# Side-chain replacements in a minibinder for an Actinomadura anti-anti-sigma factor

The target is an anti-anti-sigma regulatory factor from Actinomadura, possibly a single domain of the full protein. The site in question is a mostly helical surface, with some adjoining loop residues, that mixes nonpolar, polar and charged side chains.

Target sequence: MRTPFTTPSGISVKFSPRQTVLRLPAVFGLANYDDLRDCSRRLLDDGTPAMVLDLTGCEYCDPSTMEAILRLHIHVSEVDTPLSLRLPASGTVPRVCATTGVSRVVPVEETGADGPPTHLHGRFRR

The starting binder is a helical miniprotein of 63 residues: MSAKEIKEILKELMKENPSEAIREFLKFMIEALEKEEKEGEIDDETMEIFAFVIAAFIRILRQ

Each effect described here comes from a computer's assessment of a modelled complex, so neither structures nor outcomes are measured.

All replacements are in the binder. Each design is built on and compared with the best one so far, which I call the reference. The first reference is the starting binder, whose only steady contact is between its M29 and target T100.

## I60M

I60M, in helix 3, is predicted to diminish binding. The isoleucine has no consistent contact with the target, and with the longer, more flexible methionine the binder cannot be placed reliably. That leaves no contacts to explain the drop, and the starting binder remains the reference.

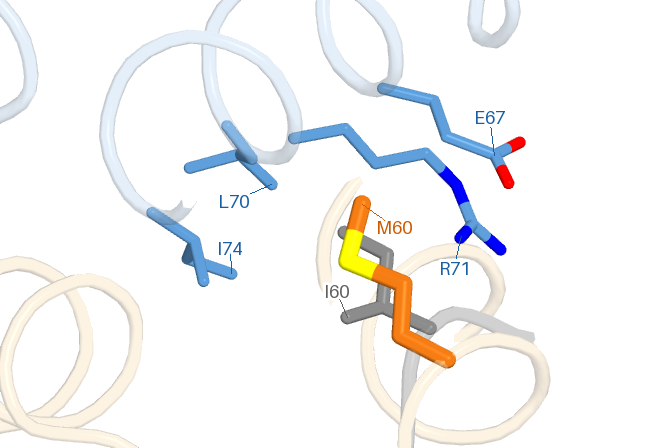
I60M laid onto the earlier design's pose near target E67, L70, R71 and I74, with the old side chain gray, the new one orange and target residues blue. These views use one predicted model apiece and draw its polar contacts as dashes; the text counts only contacts that most of the models share.

## E36F, V53T and I60S

Combining E36F in helix 2 with V53T and I60S in helix 3 is predicted to be very harmful. None of the original residues touches the target steadily, and the new design has no dependable pose. Making helix 3 more polar could weaken a potential binding face or the binder's own core, but the three effects cannot be separated. None is kept from this design.

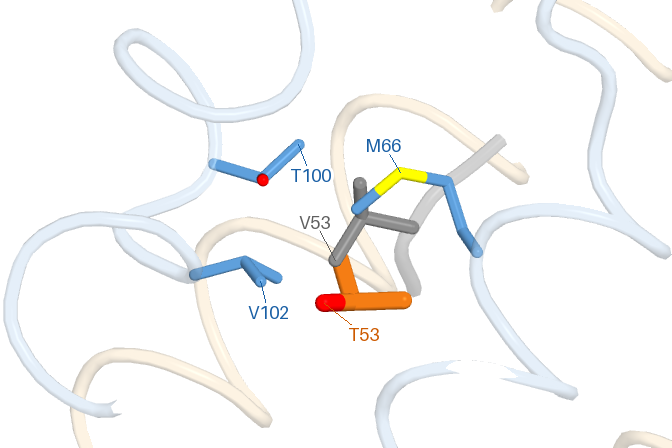
V53T with target M66, T100 and V102.

## F28A and E36F

Together, F28A and E36F in helix 2 are predicted to boost binding. Neither position has a steady contact beforehand. Now the pose shifts, with A28 lying against target G101 and F36 against target T99. Other binder residues join in: F25 meets target V106, A32 meets target T100, and I49 meets target T99.

A plausible reading is that alanine lets the helix approach the target's glycine closely, while phenylalanine covers a threonine methyl group better than glutamate can. The credit belongs to the pair, and this design becomes the reference.

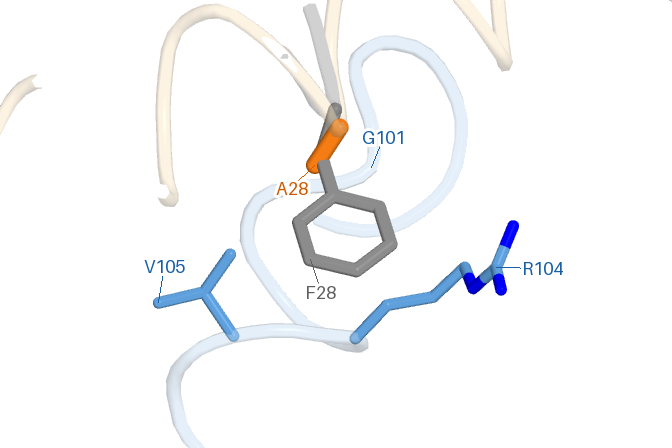
F28A beside target G101, R104 and V105.

## E24D

Shortening this helix 2 side chain with E24D is predicted to be harmless, though it brings no gain. Glutamate hydrogen-bonds to target H73 and rests against target V105. Aspartate keeps the charge and the valine contact but loses the hydrogen bond, which suggests that this bond contributes little. The reference keeps E24.

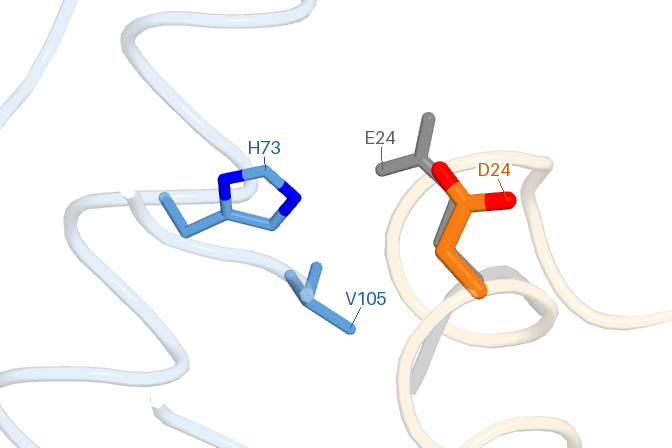
E24D next to target H73 and V105.

## F25G, E31M and E45R

The design with F25G, E31M and E45R is predicted to diminish binding sharply. In the reference, F25 of helix 2 sits among target L70, H73, V102, V105 and V106. E31, on the same helix, forms a salt bridge with target R104, and E45 of helix 3 forms one with target R95.

No reliable pose survives. Glycine removes the ring and is poor in helices, methionine cannot pair with a charge, and arginine would face another arginine. Any of these could contribute, and all are discarded.

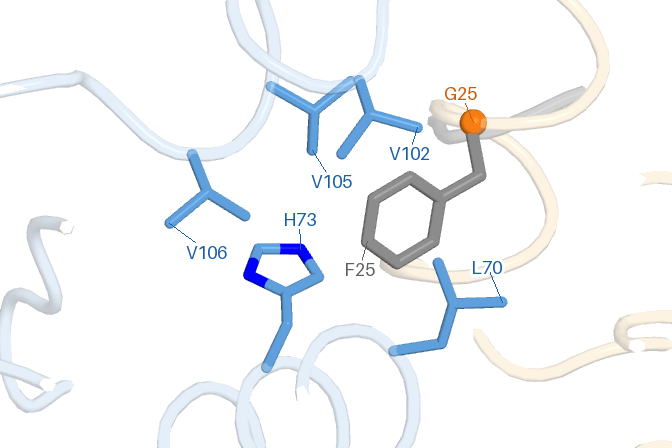
F25G laid onto the earlier design's pose, with target L70, H73, V102, V105 and V106.

## E24Y, F25Y and E31I

E24Y, F25Y and E31I, all in helix 2, are predicted to be strongly harmful as a set. The model no longer settles on a placement for the binder. The side chains that pair with target H73 and R104 are gone, and position 25 brings a hydroxyl into a largely nonpolar patch. Burying that hydroxyl may be costly, although this design does not test it alone. The reference stands.

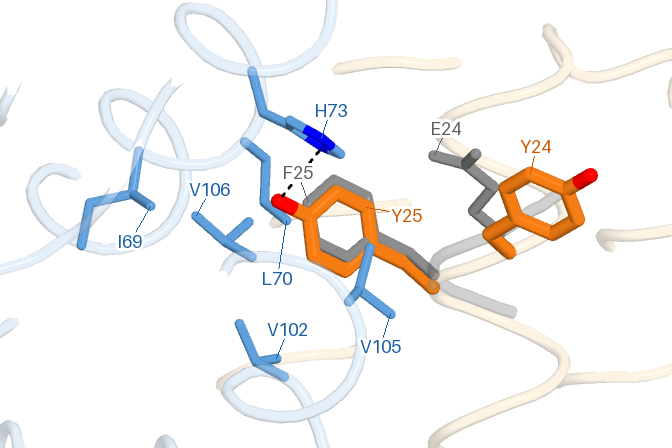
F25Y and E24Y near target L70, H73, V102, V105 and V106.

## A21D, F36V and T46I

A large loss of binding is predicted for A21D, F36V and T46I together. In helix 2, A21 sits against target I74, whereas aspartate only grazes target S77. Valine at 36 keeps just a trace of the phenylalanine's contact with target T99. In helix 3, T46 brushes target T99, and isoleucine does little more, brushing target R95 as well.

Binder I49 also loses target T99, and binder F52 loses target M66. A charge beside a nonpolar residue and a smaller side chain at 36 may both loosen the fit. These replacements are dropped.

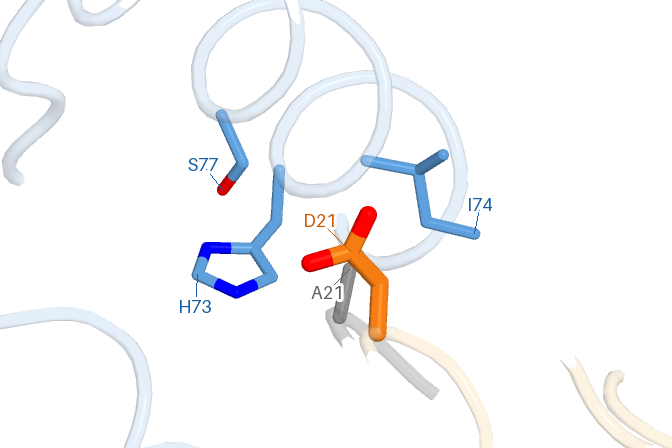
A21D with target H73, I74 and S77.

## F25S

On its own, F25S is predicted to be very harmful. The phenylalanine lies against target L70, H73, V102, V105 and V106, while serine makes only glancing contact with L70, H73 and V105. The damage spreads along helix 2, as binder E24 loses target H73 and V105 and binder A32 loses target T100.

This single replacement gives good grounds to infer that the ring anchors the helix, filling a nonpolar patch that a small polar group cannot. F25 stays.

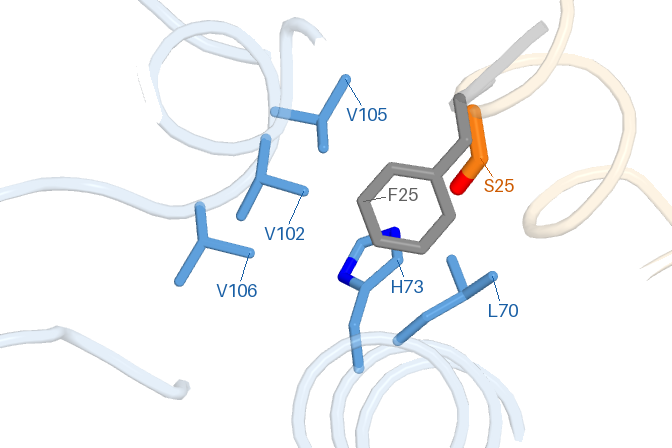
F25S among target L70, H73, V102, V105 and V106.

## F52D and F57K

Pairing F52D with F57K in helix 3 is predicted to diminish binding greatly. In the reference, F52 covers target C61, D62, P63, M66 and V96, and F57 leans on target L70. With both rings replaced by charges, the pose becomes uncertain. Charged groups are expensive to bury against nonpolar surfaces, and the aspartate might also repel target D62. Neither is carried forward.

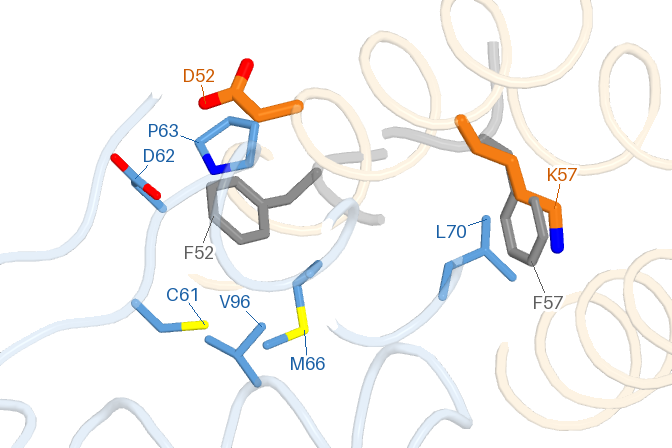
F52D and F57K with target C61, D62, P63, M66, L70 and V96.

## F57S

F57S alone is predicted to be harmful. Serine scarcely reaches target L70, which the phenylalanine packs against. Binder R59 ends up near the like charge of target R71, binder E24 loses target H73 and V105, and binder F25 loses target H73 too. The ring at 57 therefore seems to support the seating of both helices, and the reference retains it.

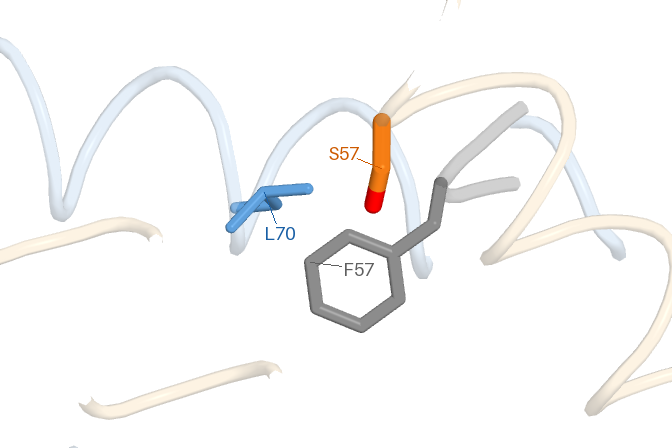
F57S beside target L70.

## I22A

Trimming helix 2 with I22A is predicted to be helpful. Isoleucine packs against target I74, while alanine makes only faint contact with it, so the contacts do not explain the gain. Alanine's strong helix preference or some relief of crowding might be responsible. This design becomes the reference, carrying I22A along with F28A and E36F.

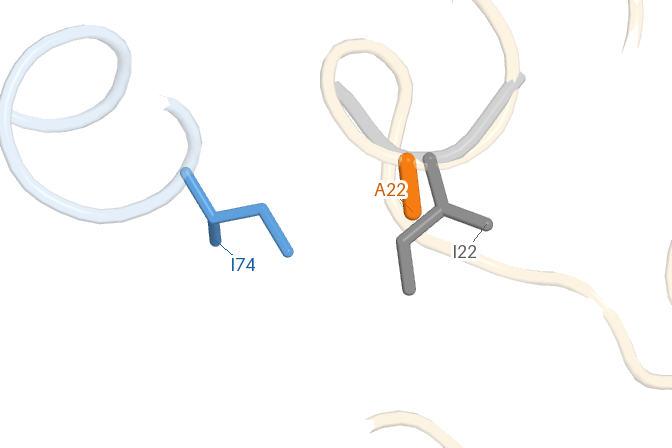
I22A next to target I74.

## A28Y, M29L and F52M

A28Y, M29L and F52M are jointly predicted to diminish binding. Tyrosine at 28 lies against target R104 and V105 in place of G101. Leucine at 29 keeps methionine's contact with target T100. Methionine at 52 retains target C61, D62, P63 and M66 and also reaches V96.

Helix 3 gains elsewhere, with A56 meeting target M66 and R59 hydrogen-bonding to target P63 and R71. On helix 2, however, E24 loses its bond to target H73, and F25 loses target H73 and V106. Bulk at 28 may be nudging the anchoring ring out of place. The reference is unchanged.

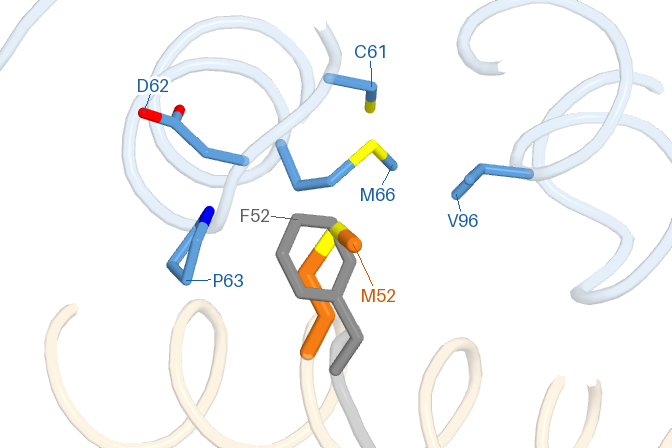
F52M with target C61, D62, P63, M66 and V96.

## A32D and A56K

Introducing A32D in helix 2 and A56K in helix 3 is predicted to be severely harmful. The alanines lie against target T100 and E67, respectively, and without them no trustworthy pose emerges. Lysine near a glutamate looks attractive on paper, but a spot that fits alanine may lack room for it. Aspartate could also be repelled by nearby backbone oxygens of the target. Which matters more is unresolved, and both are set aside.

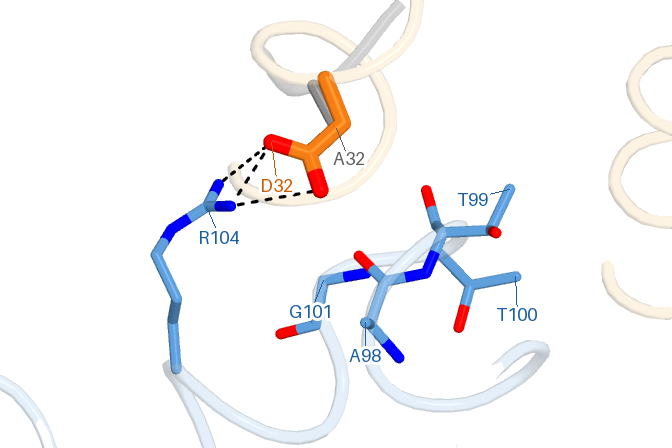
A32D near target A98, T99, T100, G101 and R104.

## A28K, F57Y and R59W

With A28K, F57Y and R59W, the prediction is for greatly diminished binding. In the reference, A28 contacts target G101, F57 contacts target L70, and R59 of helix 3 forms a salt bridge with target E67. The new design cannot be positioned with any certainty. Tryptophan gives up the charge pair, lysine adds bulk and positive charge near target R104, and tyrosine brings a hydroxyl toward a leucine. All are possible causes, and none is retained.

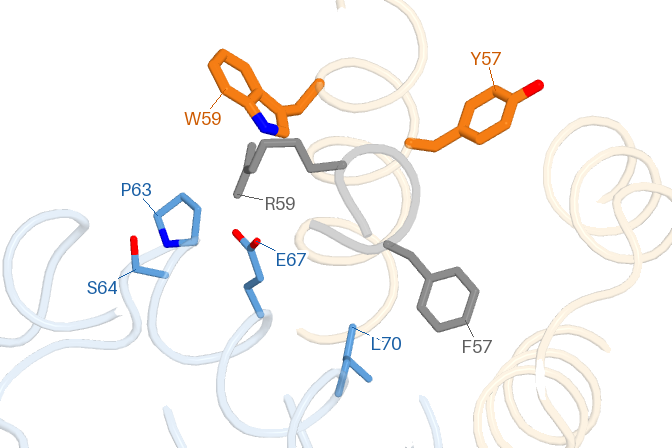
R59W and F57Y laid onto the earlier design's pose, with target P63, S64, E67 and L70.

## M29I and A32N

The helix 2 pair M29I and A32N is predicted to be harmful. Both positions touch target T100 before and after. Asparagine adds hydrogen bonds to the backbone of target A98 and T99, and to target R104. Further off, binder R59 packs against target E67 and binder Q63 against target R71.

These gains do not account for a loss. The beta-branched isoleucine may fit the helix or core less well than methionine, but it is not tested separately. The reference keeps M29 and A32.

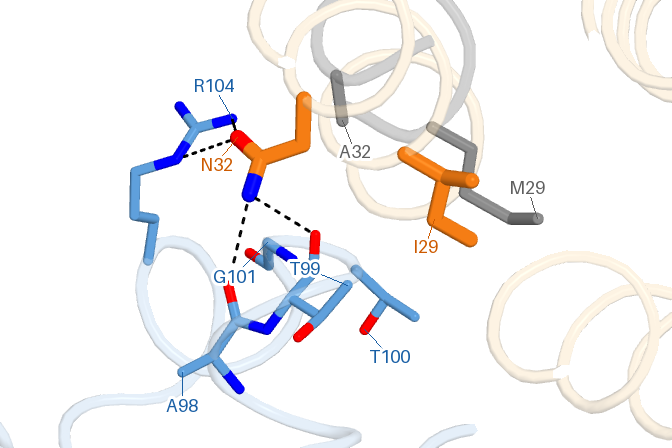
A32N and M29I with target A98, T99, T100, G101 and R104.

## A28I, F57L and I60S

Taken together, A28I, F57L and I60S are predicted to diminish binding substantially. Isoleucine at 28 touches target R104 and V105 as well as G101, and leucine at 57 still meets target L70. At 60, isoleucine lies against target E67, L70 and R71, whereas serine keeps E67 and makes a backbone hydrogen bond to R71.

Binder A32 loses target T100, as might happen if a larger residue at 28 props helix 2 away from the surface. The other replacements may share the blame, and the design is not adopted.

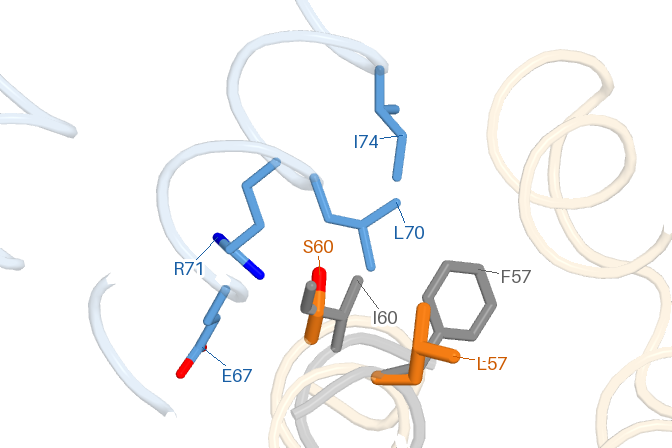
I60S and F57L near target E67, L70, R71 and I74.

## F25S, A32G and I60P

The combination of F25S, A32G and I60P is predicted to be highly harmful. It removes the ring from the patch around target L70 and V105, the methyl group from target T100, and the isoleucine from target E67, L70 and R71. No convincing pose remains. F25S already causes a large predicted loss alone, and glycine and proline both tend to destabilize helices. The reference holds.

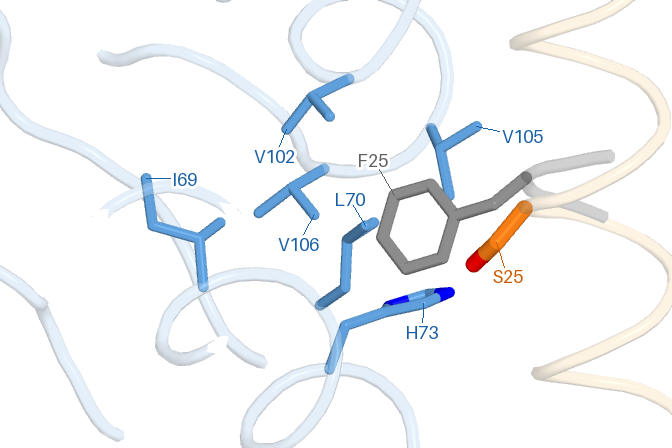
F25S with target I69, L70, H73, V102, V105 and V106.

## F52W

Enlarging the helix 3 ring with F52W is predicted to diminish binding. Tryptophan keeps the phenylalanine's contacts with target C61, D62 and P63 but loses M66, and binder A32 comes away from target T100. The larger ring probably cannot settle as closely into this spot. F52 remains in the reference.

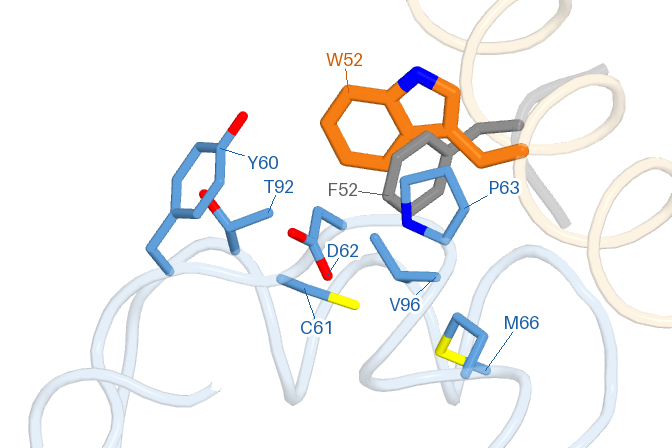
F52W beside target C61, D62, P63, M66 and V96.

## K11R, A32N and I60S

K11R, A32N and I60S together are predicted to boost binding greatly. Position 11, in helix 1, has no steady target contact with either side chain. N32 keeps alanine's contact with target T100 and adds hydrogen bonds to target R104 and the backbone of target A98 and T99. S60 stays against target L70 and R71 but gives up E67. Helix 3 also gains contacts, from F52 to target V96, A56 to target M66, and R59 to target E67.

Asparagine's neutral amide can both donate and accept hydrogen bonds, which suits this site, and serine may let helix 3 sit closer. Yet both also appear in designs that fare worse, so their value seems to depend on the accompanying replacements. No single one can take the credit. This design becomes the reference.

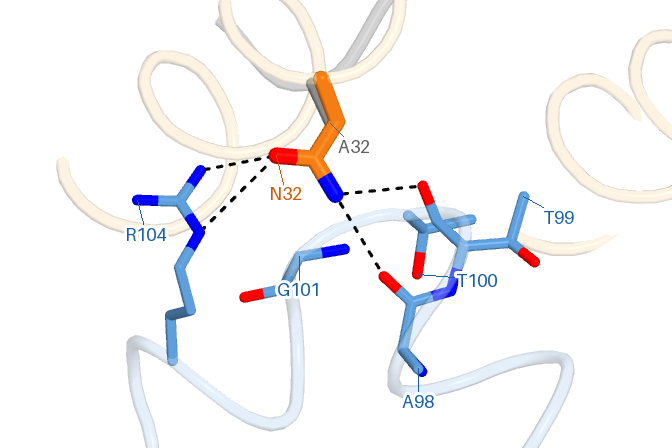
A32N with target A98, T99, T100, G101 and R104.

## The resulting binder

That last design is the best overall. It carries K11R, I22A, F28A, A32N, E36F and I60S, has a confidently modelled interface, and is predicted to bind far better than the starting binder.

Final sequence: MSAKEIKEILRELMKENPSEAAREFLKAMIENLEKFEKEGEIDDETMEIFAFVIAAFIRSLRQ

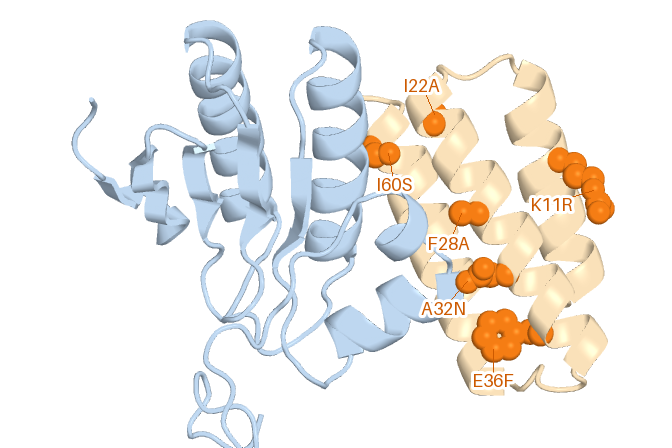
The whole final complex, with the target pale blue, the binder pale orange and side chains that differ from the start shown as orange spheres.

## What this target wants from a binder

The predictions favor a largely nonpolar face on helices 2 and 3, built around phenylalanines. The clearest case is binder F25, in the patch formed by target L70, H73, V102, V105 and V106. Single replacements also support F57 against target L70 and F52 against target P63, M66 and their neighbors. In the final model, binder M29, F36, I49, F50 and V53 cover the area around target T99 and T100.

Small side chains are favored where the surfaces come close. Alanine at binder 22 has direct support, while the case for alanine at 21, 28 and 56 comes from combined replacements. Asparagine at 32 and serine at 60 are favored in the company of M29, A28, F57 and R11.

Around this core, the best model pairs binder E31 with target R104, E45 with target R95, and R59 with target E67, and binder Q63 hydrogen-bonds to target Y33 and E67. None of these is tested alone, and the bond from binder E24 to target H73 appears dispensable.

The predictions argue against small polar residues at binder 25 or 57 and against tryptophan at 52. Less directly, they disfavor bulk at 28 and new charges in the closely packed parts of the interface.